# A nanobody against a RelE/ParE family toxin

The surface this nanobody covers is a mostly helical patch with a short strand beside it, mixing hydrophobic and charged side chains. It belongs to a type II toxin-antitoxin system RelE/ParE family toxin from Gammaproteobacteria.

Target sequence: MASYELKWKPSASRELRHLPPPVIASLTTLIEGLKDNPHPSGAKKMTGMQDIWRVREGDYRVVYRISGTILTVEIIRVGHRREIYR

Starting nanobody: EVQLVESGGGLVQPGGSLRLSCAASGVTGRIQLMGWFRQAPGKGREFVATHFQFDGDERTNYADSVKGRFTISRDNAGNSVYLQMNSLRAEDTAVYYCLFITSGGSSTYQLRAYWGQGTQVTVSS

Backbone model:
């Protein structure tokens, strides 16, 4: 199985560090798992966007891009569901 | 390769104390968060305490169930985290896991999470 390289947009990392610390722990763990399986159970492709996916942990969401060509998962957004959809 | 080793667990009577330690080796980059979580049989992993230090902004947080009884601390070198557990109760019985979150690689915004293997704490009358 291919292992993906994980990249973070700087804005996503800043979003993460402002979340409650237990959420920081659980989301970072979820995100680390994307390297080995970028389509975990409950992940959904975002409508109208090429290779953009989201996955959730409780009331929190991670938005990420998958590139099979360069084997990269890029973390675009993290945050509370009420604040992340734009 | 990053390795986390927990120690200090054991069997103790209610009202007793234990001190857990977690030592990290092989860490590259900066440690941004250290924490303790626990898991009792048949339950999910539960937050206990964190030491947040992103960008030098240091804060501690505790679960309501342990406030006033447990204290998280770290050594000055920053590669070890401790959990002082006082006034232990039967409901504190669990496997305790340490967590380190680092900013790694060539960029301070690339985050990684490392979990220890766990140390058993048993509080039994």
């Amino acid at each position: 199985m291919a292992s993906y390289e994980l990249k973070w947009k700087p804005s996503a990392s800043r979003e993460l560090r402002h979340l409650p610390p237990p959420v920081i722990a659980s989301l970072t763990t979820l995100i680390e798992g994307l390297k080995d399986n970028p389509h975990p159970s409950g992940a959904k492709k975002m409508t109208g966007m090429q290779d953009i996916w989201r996955v959730r942990e409780g009331d929190y969401r991670v938005v990420y891009r998958i590139s099979g060509t360069i084997l990269t998962v890029e973390i675009i957004r993290v945050g509370h569901r009420r604040e992340i959809y734009r | 390769e990053v390795q986390l080793v927990e120690s200090g667990g054991g069997l103790v009577q209610p009202g007793g104390s234990l001190r857990l330690s977690c030592a990290a080796s092989g860490v590259t980059g900066r440690i941004q968060l250290m924490g303790w979580f626990r898991q009792a049989p048949g339950k999910g992993r539960e937050f206990v305490a964190t030491h947040f230090q992103f960008d030098g902004d240091e804060r501690t947080n505790y679960a309501d169930s342990v406030k006033g009884r447990f204290t998280i601390s770290r050594d000055n070198a920053g590669n070890s985290v401790y959990l002082q557990m006082n006034s232990l109760r039967a409901e504190d019985t669990a496997v305790y896991y340490c967590l380190f979150i680092t900013s790694g690689g060539s960029s301070t915004y690339q985050l990684r999470a490392y979990w220890g293997q766990g140390t058993q704490v048993t509080v039994s009358s």

Every structure here is a prediction, and effects on binding are computed from the modelled interfaces, not measured. Numbering runs sequentially along each chain, without an antibody numbering scheme. Mutations are always in the nanobody, and each trial is built on and compared with the current lead, initially the starting design.

## Trial 1: F52W

Q: Phe52 in CDR2 lies against the target's Arg17 and Ile24. What does tryptophan do here?

A: Predicted affinity falls, so the mutation is dropped. Trp52 keeps these contacts and adds Pro21, but the nanobody loses its Asp55 salt bridge to Arg17 and its Thr50 contact with Pro21. The larger ring may displace its neighbours.

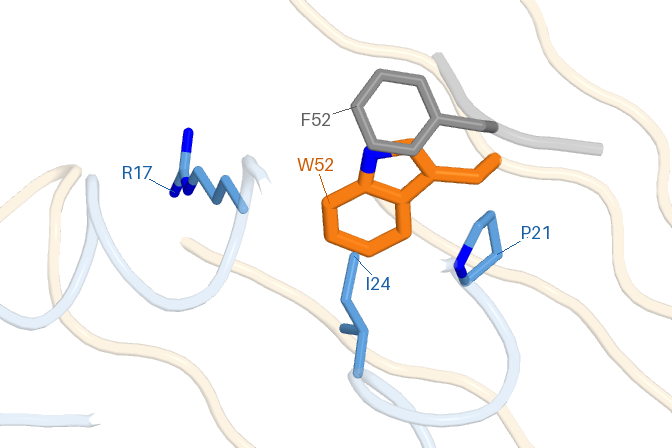
F52W beside target Arg17, Pro21 and Ile24, with the old side chain gray, the new one orange and target residues blue. Only one of the repeated predictions is pictured each time, with dashes for its possible hydrogen bonds; the discussion ignores those that don't recur across predictions.

## Trial 2: T50E, F52I, R112F

Q: In CDR2, Thr50 touches the target's Pro21, and Phe52 its Arg17 and Ile24. Arg112 in CDR3 meets target Glu32. What follows from replacing all three?

A: Predicted binding is far weaker, and the design is discarded. No reliable complex emerges. A charge against nonpolar Pro21 could be costly, but the mutations cannot be separated.

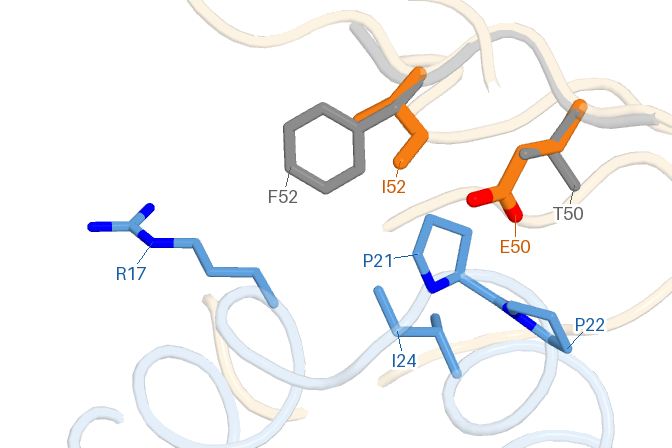
F52I and T50E overlaid on the current lead's pose, with target Arg17, Pro21, Pro22 and Ile24.

## Trial 3: F54W

Q: Phe54 in CDR2 rests on the target's Arg17. How does a larger ring compare?

A: Predicted affinity is about the same, and Phe54 stays. Trp54 still covers Arg17, hydrogen-bonds to it through its own backbone and reaches Ile24. These extra contacts bring no evident benefit.

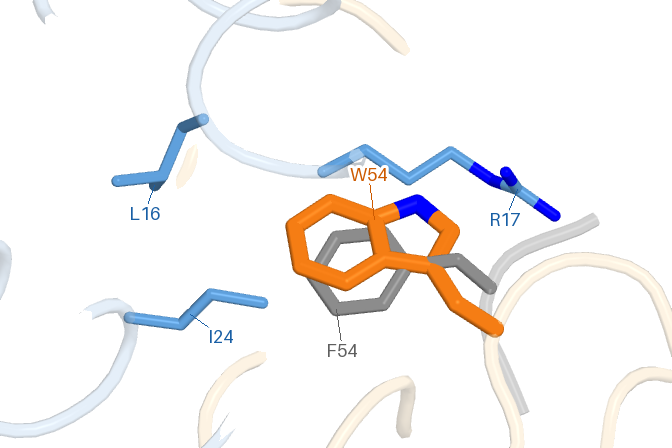
F54W with target Leu16, Arg17 and Ile24.

## Trial 4: D55Q, L99I, R112Y

Q: Asp55 in CDR2 forms a salt bridge with the target's Arg17. In CDR3, Leu99 touches target Ala25, while Arg112 meets Glu32 and sits near the positively charged Lys35. How do these substitutions fare?

A: Predicted affinity rises, and this design becomes the current lead. Gln55 has no lasting contact, Ile99 stays on Ala25, and Tyr112 only grazes Thr28 and Glu32. The nanobody's Gln32 now hydrogen-bonds to Arg17, its Arg59 bonds to that residue's backbone, and Phe52 reaches Pro21. These contacts, or relief of repulsion from Lys35, may explain the gain, though no single mutation can be credited.

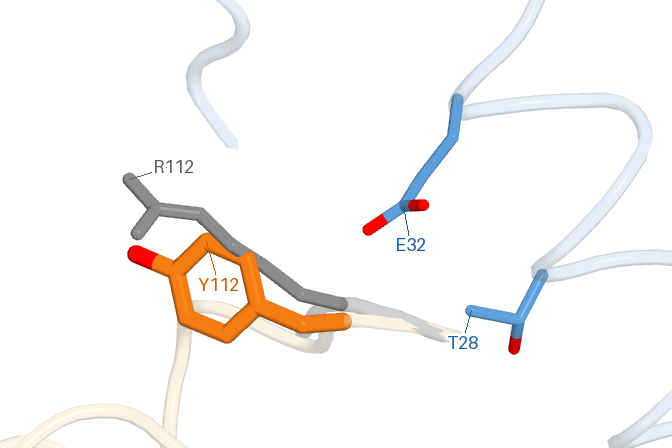
R112Y with target Thr28 and Glu32.

## Trial 5: F52N, T108D, L111Y

Q: Phe52 covers the target's Arg17, Pro21 and Ile24. In CDR3, the Thr108 backbone bonds to Arg17, and Leu111 touches target Trp8 and Leu16. What happens with more polar residues?

A: Predicted binding hardly changes, so the current lead stands. Asn52 just brushes Pro21, Asp108 has no stable contact, and the nanobody's Gln32 and Arg59 lose their hydrogen bonds. Tyr111 may compensate: it keeps Trp8 and Leu16 and bonds to Ser13 and Arg17.

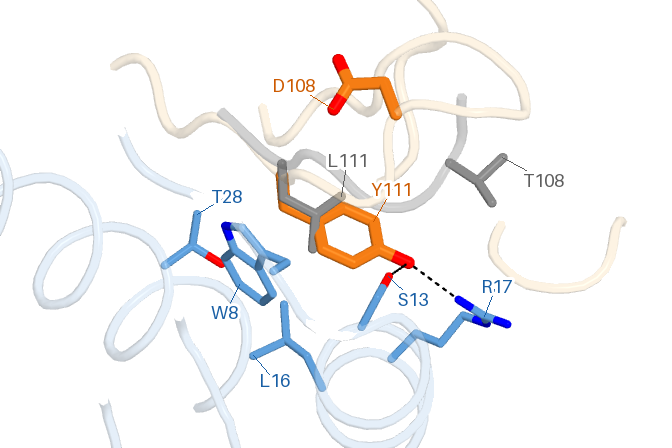
L111Y and T108D with target Trp8, Ser13, Leu16, Arg17 and Thr28.

## Trial 6: D57Y

Q: Asp57 in CDR2 makes only glancing contact with the target's Arg17. What is the effect of tyrosine?

A: Predicted binding is weaker, and Asp57 is retained. Tyr57 finds no steady partner, and the nanobody's Arg59 loses its bonds to the backbone of Arg17 and Leu19. The aspartate may help position Arg59, or offer favorable charge near Arg17.

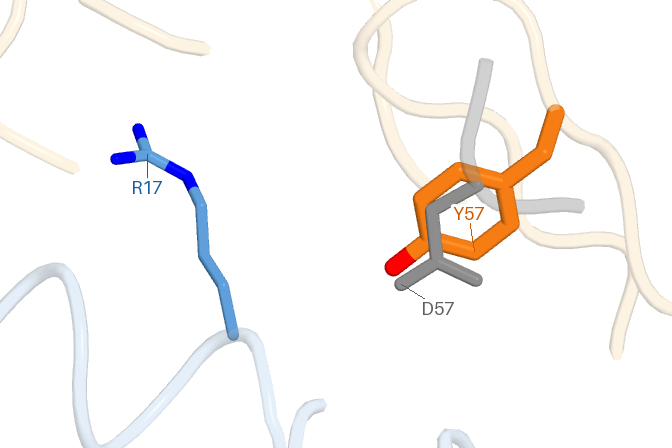
D57Y with target Arg17.

## Trial 7: A113P

Q: Ala113 in CDR3 touches the target's Thr28, and its backbone bonds to Glu32. How does proline compare?

A: There is no clear shift in predicted affinity, and Ala113 stays. Pro113 nestles against Thr28, Thr29 and Glu32 but has no backbone NH to donate. Added packing probably offsets the lost hydrogen bond.

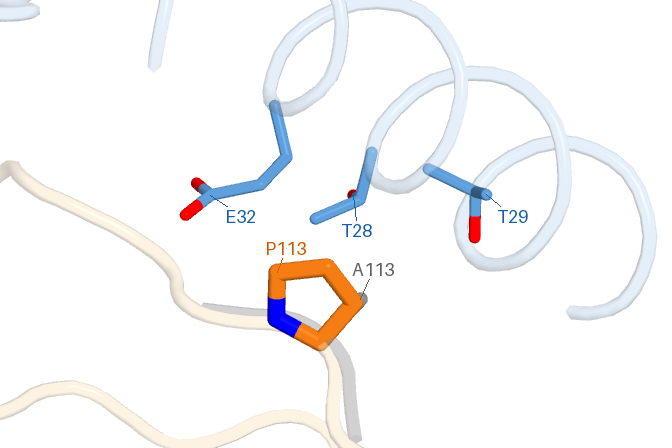
A113P with target Thr28, Thr29 and Glu32.

## Trial 8: R30S, F54W, A113P

Q: Arg30 in CDR1 has no regular target contact, Phe54 lies on the target's Arg17, and Ala113 meets its Thr28 and Glu32. What do these mutations do together?

A: Predicted binding holds level, and none is kept. Ser30 also stays clear of the target, Trp54 remains on Arg17, and Pro113 packs as in trial 7. All three positions appear to tolerate these changes.

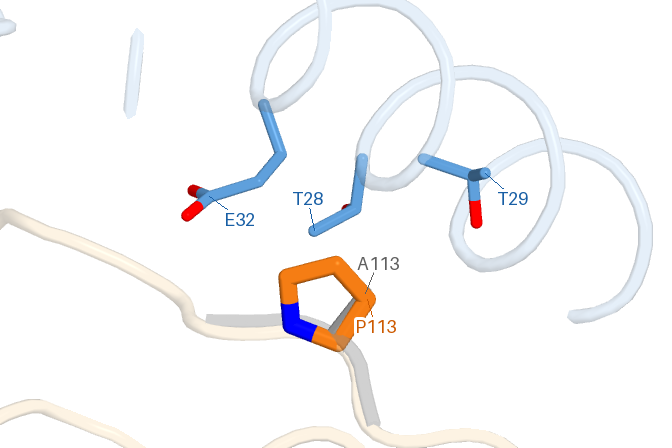
A113P with target Thr28, Thr29 and Glu32.

## Trial 9: L111P

Q: Leu111 in CDR3 sits against the target's Trp8 and Leu16. What does proline do in its place?

A: Predicted binding is stronger, and L111P joins the current lead. Pro111 keeps both contacts and adds Thr28, although the nanobody's Gln32 and Thr108 lose their hydrogen bonds to Arg17. The compact ring suits a hydrophobic patch and may hold the loop in a shape that fits it.

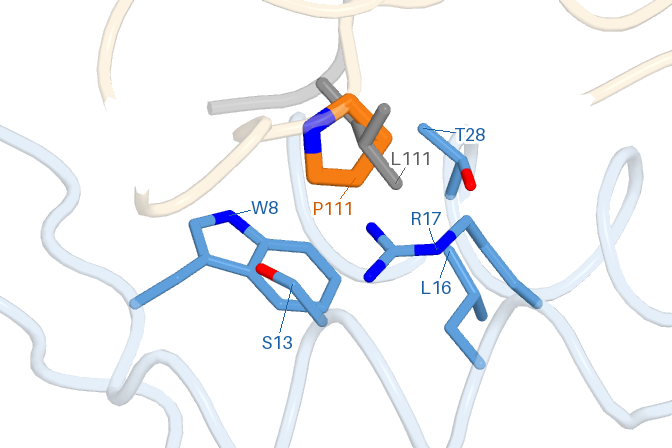
L111P with target Trp8, Ser13, Leu16, Arg17 and Thr28.

## Trial 10: F52L, F54W, A113P

Q: Phe52 spans the target's Arg17, Pro21 and Ile24, Phe54 touches Arg17, and Ala113 meets Thr28 and Glu32. How does this combination fare?

A: Predicted affinity falls sharply, and the set is rejected. Leu52 retains only Pro21, while Trp54 touches Arg17 and Ile24, and Pro113 touches Thr28 and Glu32. F52L is the main suspect, since the other two were tolerated in an earlier background.

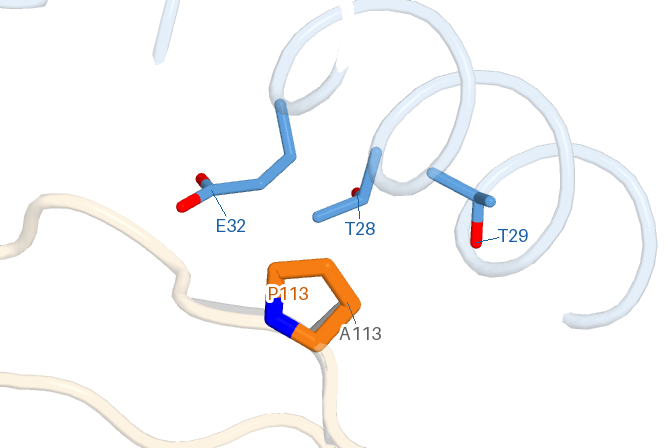
A113P with target Thr28, Thr29 and Glu32.

## Trial 11: F52L

Q: What happens when Phe52, lying across the target's Arg17, Pro21 and Ile24, becomes leucine with no other change?

A: Predicted binding is much weaker, so Phe52 stays. Leu52 merely skims Ile24, and the nanobody's Arg59 loses its bonds to the target backbone. Leucine probably cannot span this site as a flat ring does. Asparagine was tolerated in trial 5, but there Tyr111 supplied another hold on Arg17.

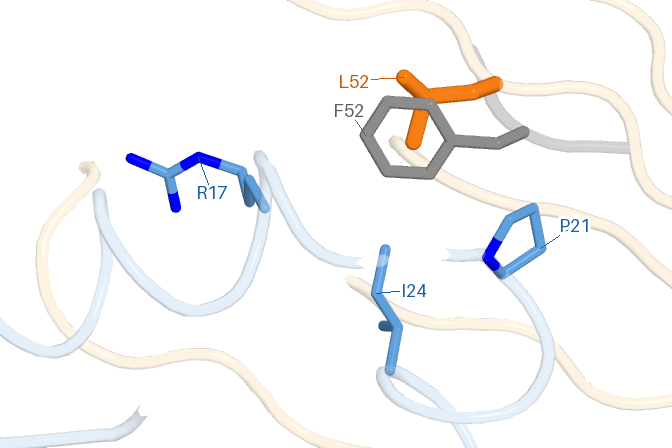
F52L with target Arg17, Pro21 and Ile24.

## Trial 12: Q32Y, T50W, F54E

Q: Gln32 in CDR1 and Phe54 both touch the target's Arg17, and Thr50 touches its Pro21. What comes of adding two aromatics and an acid?

A: Predicted affinity drops steeply, leaving the current lead in place. The model settles on no dependable pose. Trp50 may crowd Pro21, or Glu54 may poorly replace a ring against Arg17, but neither is tested alone.

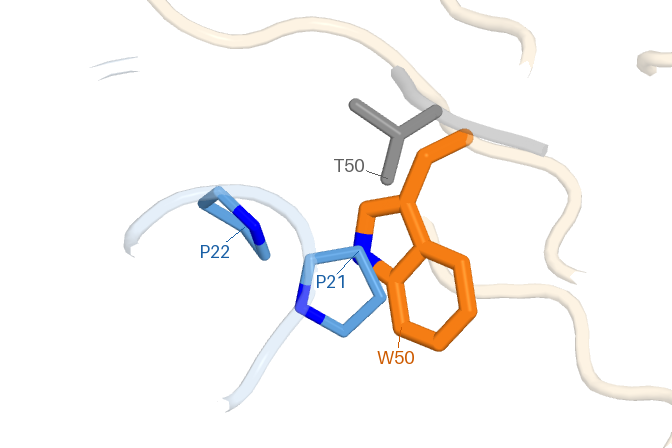
T50W with target Pro21 and Pro22.

## Trial 13: F54W

Q: Phe54 still rests on the target's Arg17. How does tryptophan behave now that the nanobody carries Pro111?

A: Predicted affinity is essentially unchanged, and Phe54 remains. Trp54 makes the same contact, so either ring seems adequate. This also supports F52L as the cause of the loss in trial 10.

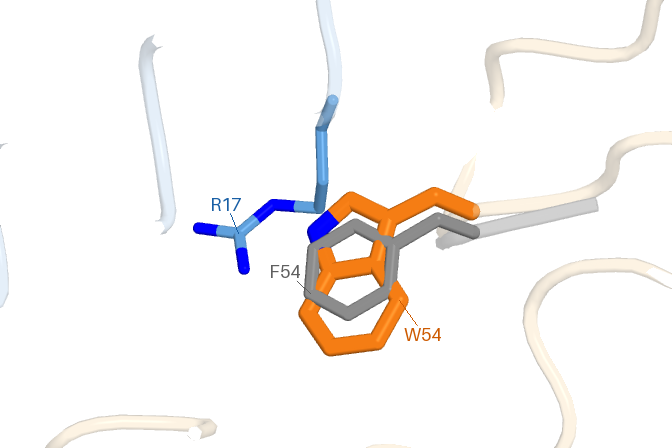
F54W with target Arg17.

## Trial 14: L33Q, T50I, Y109I

Q: Leu33 in CDR1 touches the target's Pro21 and Ile24, Thr50 touches Pro21, and Tyr109 in CDR3 grazes Ser13 and Arg17. What do these replacements do?

A: Predicted binding weakens greatly, and they are dropped. Gln33 keeps its contacts and bonds to the Pro21 backbone, Ile50 stays on Pro21, and Ile109 hardly reaches Ser13. Elsewhere, Phe52 leaves Arg17, and Arg59 and Thr108 lose bonds to target Leu19 and Ser13, respectively. A polar amide on a hydrophobic patch may contribute.

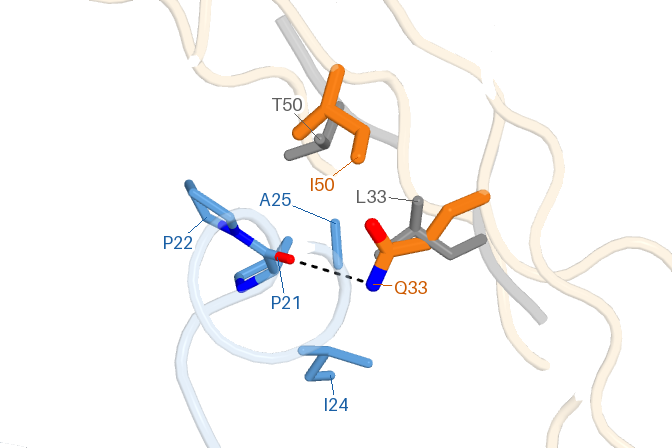
L33Q and T50I with target Pro21, Pro22, Ile24 and Ala25.

## Trial 15: T50W, F54Q, T108V

Q: Thr50 meets the target's Pro21, and Phe54 its Arg17. Thr108 lies on target Trp8, with its backbone bonded to Ser13. How does the design respond?

A: A large fall in predicted affinity rules this set out, and no trustworthy complex is found. As in trial 12, position 50 gains bulk while position 54 loses its ring, so either could be responsible, as could Val108.

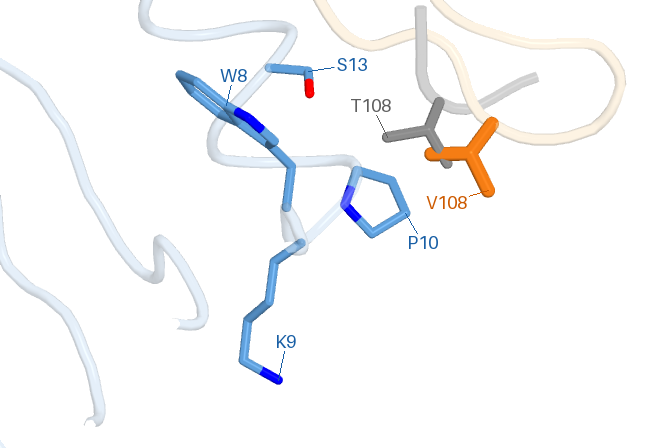
T108V with target Trp8, Lys9, Pro10 and Ser13.

## Trial 16: L33F, F52Y, P111S

Q: Leu33 and Phe52 share the target's Pro21 and Ile24, and Phe52 also covers Arg17. Pro111 touches target Trp8, Leu16 and Thr28. What results from changing all three?

A: Predicted binding is far weaker, and the current lead is kept. The placement is too uncertain to assign contacts. Larger residues might crowd Pro21, while serine would give up proline's rigidity and nonpolar surface.

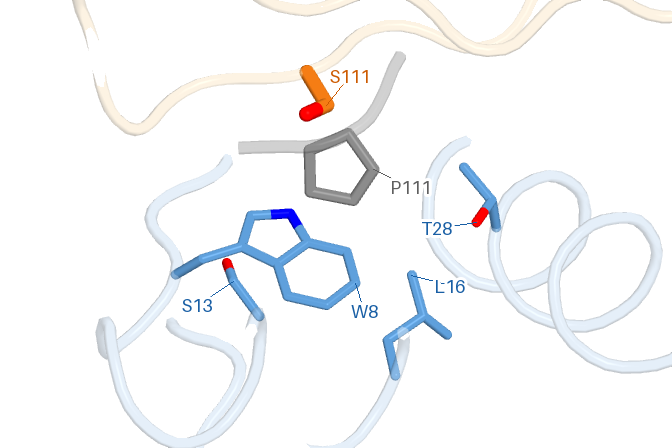
P111S overlaid on the current lead's pose, with target Trp8, Ser13, Leu16 and Thr28.

## Trial 17: L33Y, F54W, I99F

Q: Leu33 touches the target's Pro21 and Ile24, Phe54 its Arg17, and Ile99 its Ala25. What is the effect of larger side chains at each?

A: Predicted affinity falls a long way, and none is adopted. All three keep their partners, and Tyr33 bonds to the Pro21 backbone. However, the nanobody's Phe52 and Arg59 lose Pro21, and Arg59 also loses its Leu19 bond. Because F54W alone is neutral, bulk at 33 or 99 is the likelier cause.

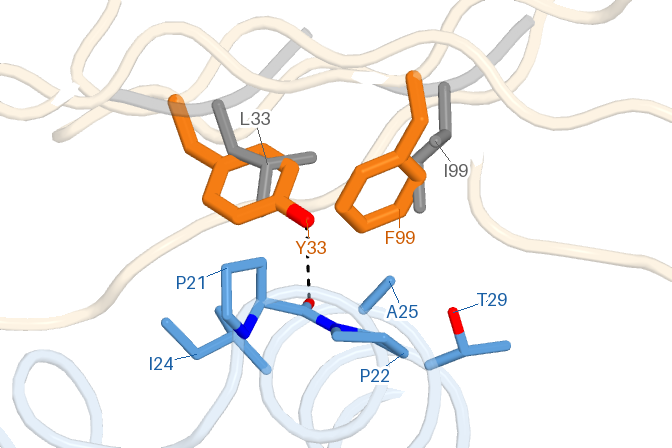
L33Y and I99F with target Pro21, Pro22, Ile24, Ala25 and Thr29.

## Trial 18: I101S, T108N, Y112I

Q: In CDR3, Ile101 touches the target's Thr28, Thr108 meets Trp8 and Ser13, and Tyr112 brushes Thr28 and Glu32. How do these substitutions compare?

A: Much weaker binding is predicted, so the current lead stands. With no credible pose, contacts cannot explain the result. Losing nonpolar packing at 101 is one possibility.

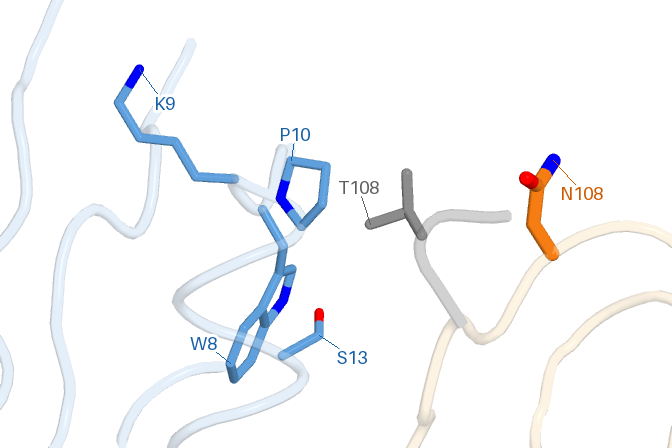
T108N overlaid on the current lead's pose, with target Trp8, Lys9, Pro10 and Ser13.

## The resulting design

The best design comes from trial 9 and carries D55Q, L99I, L111P and R112Y. Its interface is confidently modelled, and its predicted binding is far stronger than that of the starting nanobody.

Final sequence: EVQLVESGGGLVQPGGSLRLSCAASGVTGRIQLMGWFRQAPGKGREFVATHFQFQGDERTNYADSVKGRFTISRDNAGNSVYLQMNSLRAEDTAVYYCIFITSGGSSTYQPYAYWGQGTQVTVSS

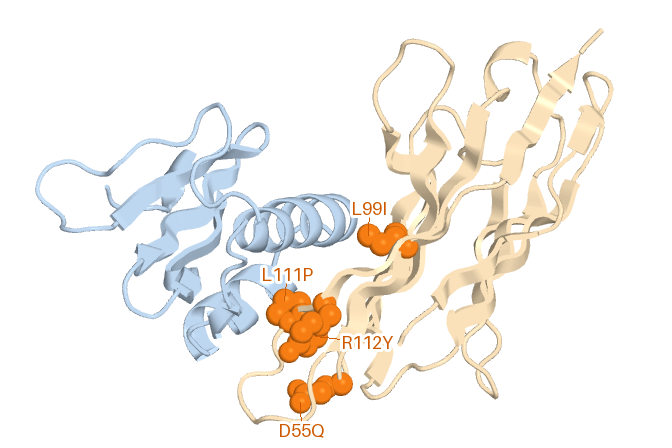
The whole final complex, with the target pale blue, the nanobody pale orange and side chains that differ from the start as orange spheres.

## What this target wants from a binder

Around the target's Arg17, Pro21 and Ile24, the predictions favor phenylalanine at nanobody position 52, flanked by the modestly sized Leu33 and Thr50. Either phenylalanine or tryptophan serves at 54. Arg59 bonds to the backbone of target Arg17 and Leu19, and aspartate is preferred to tyrosine at nearby 57.

In CDR3, proline is favored at 111, against the target's Trp8, Leu16 and Thr28. Nonpolar Ile99 and Ile101 cover target Ala25 and Thr28, Thr108 meets Trp8 and Ser13, and position 113 accepts alanine or proline. Uncharged residues at 55 and 112 belong to a favorable combination but are not tested separately. From the framework, Phe37, Phe47 and Trp115 engage target Ala25, Pro22 and Thr29, respectively.

The predictions argue against leucine or tryptophan at 52. Bulky or more polar replacements at 33 and 50 also look risky, although that evidence comes only from combined mutations. Extra contacts alone are a poor guide to predicted affinity, especially when they come at the cost of existing ones.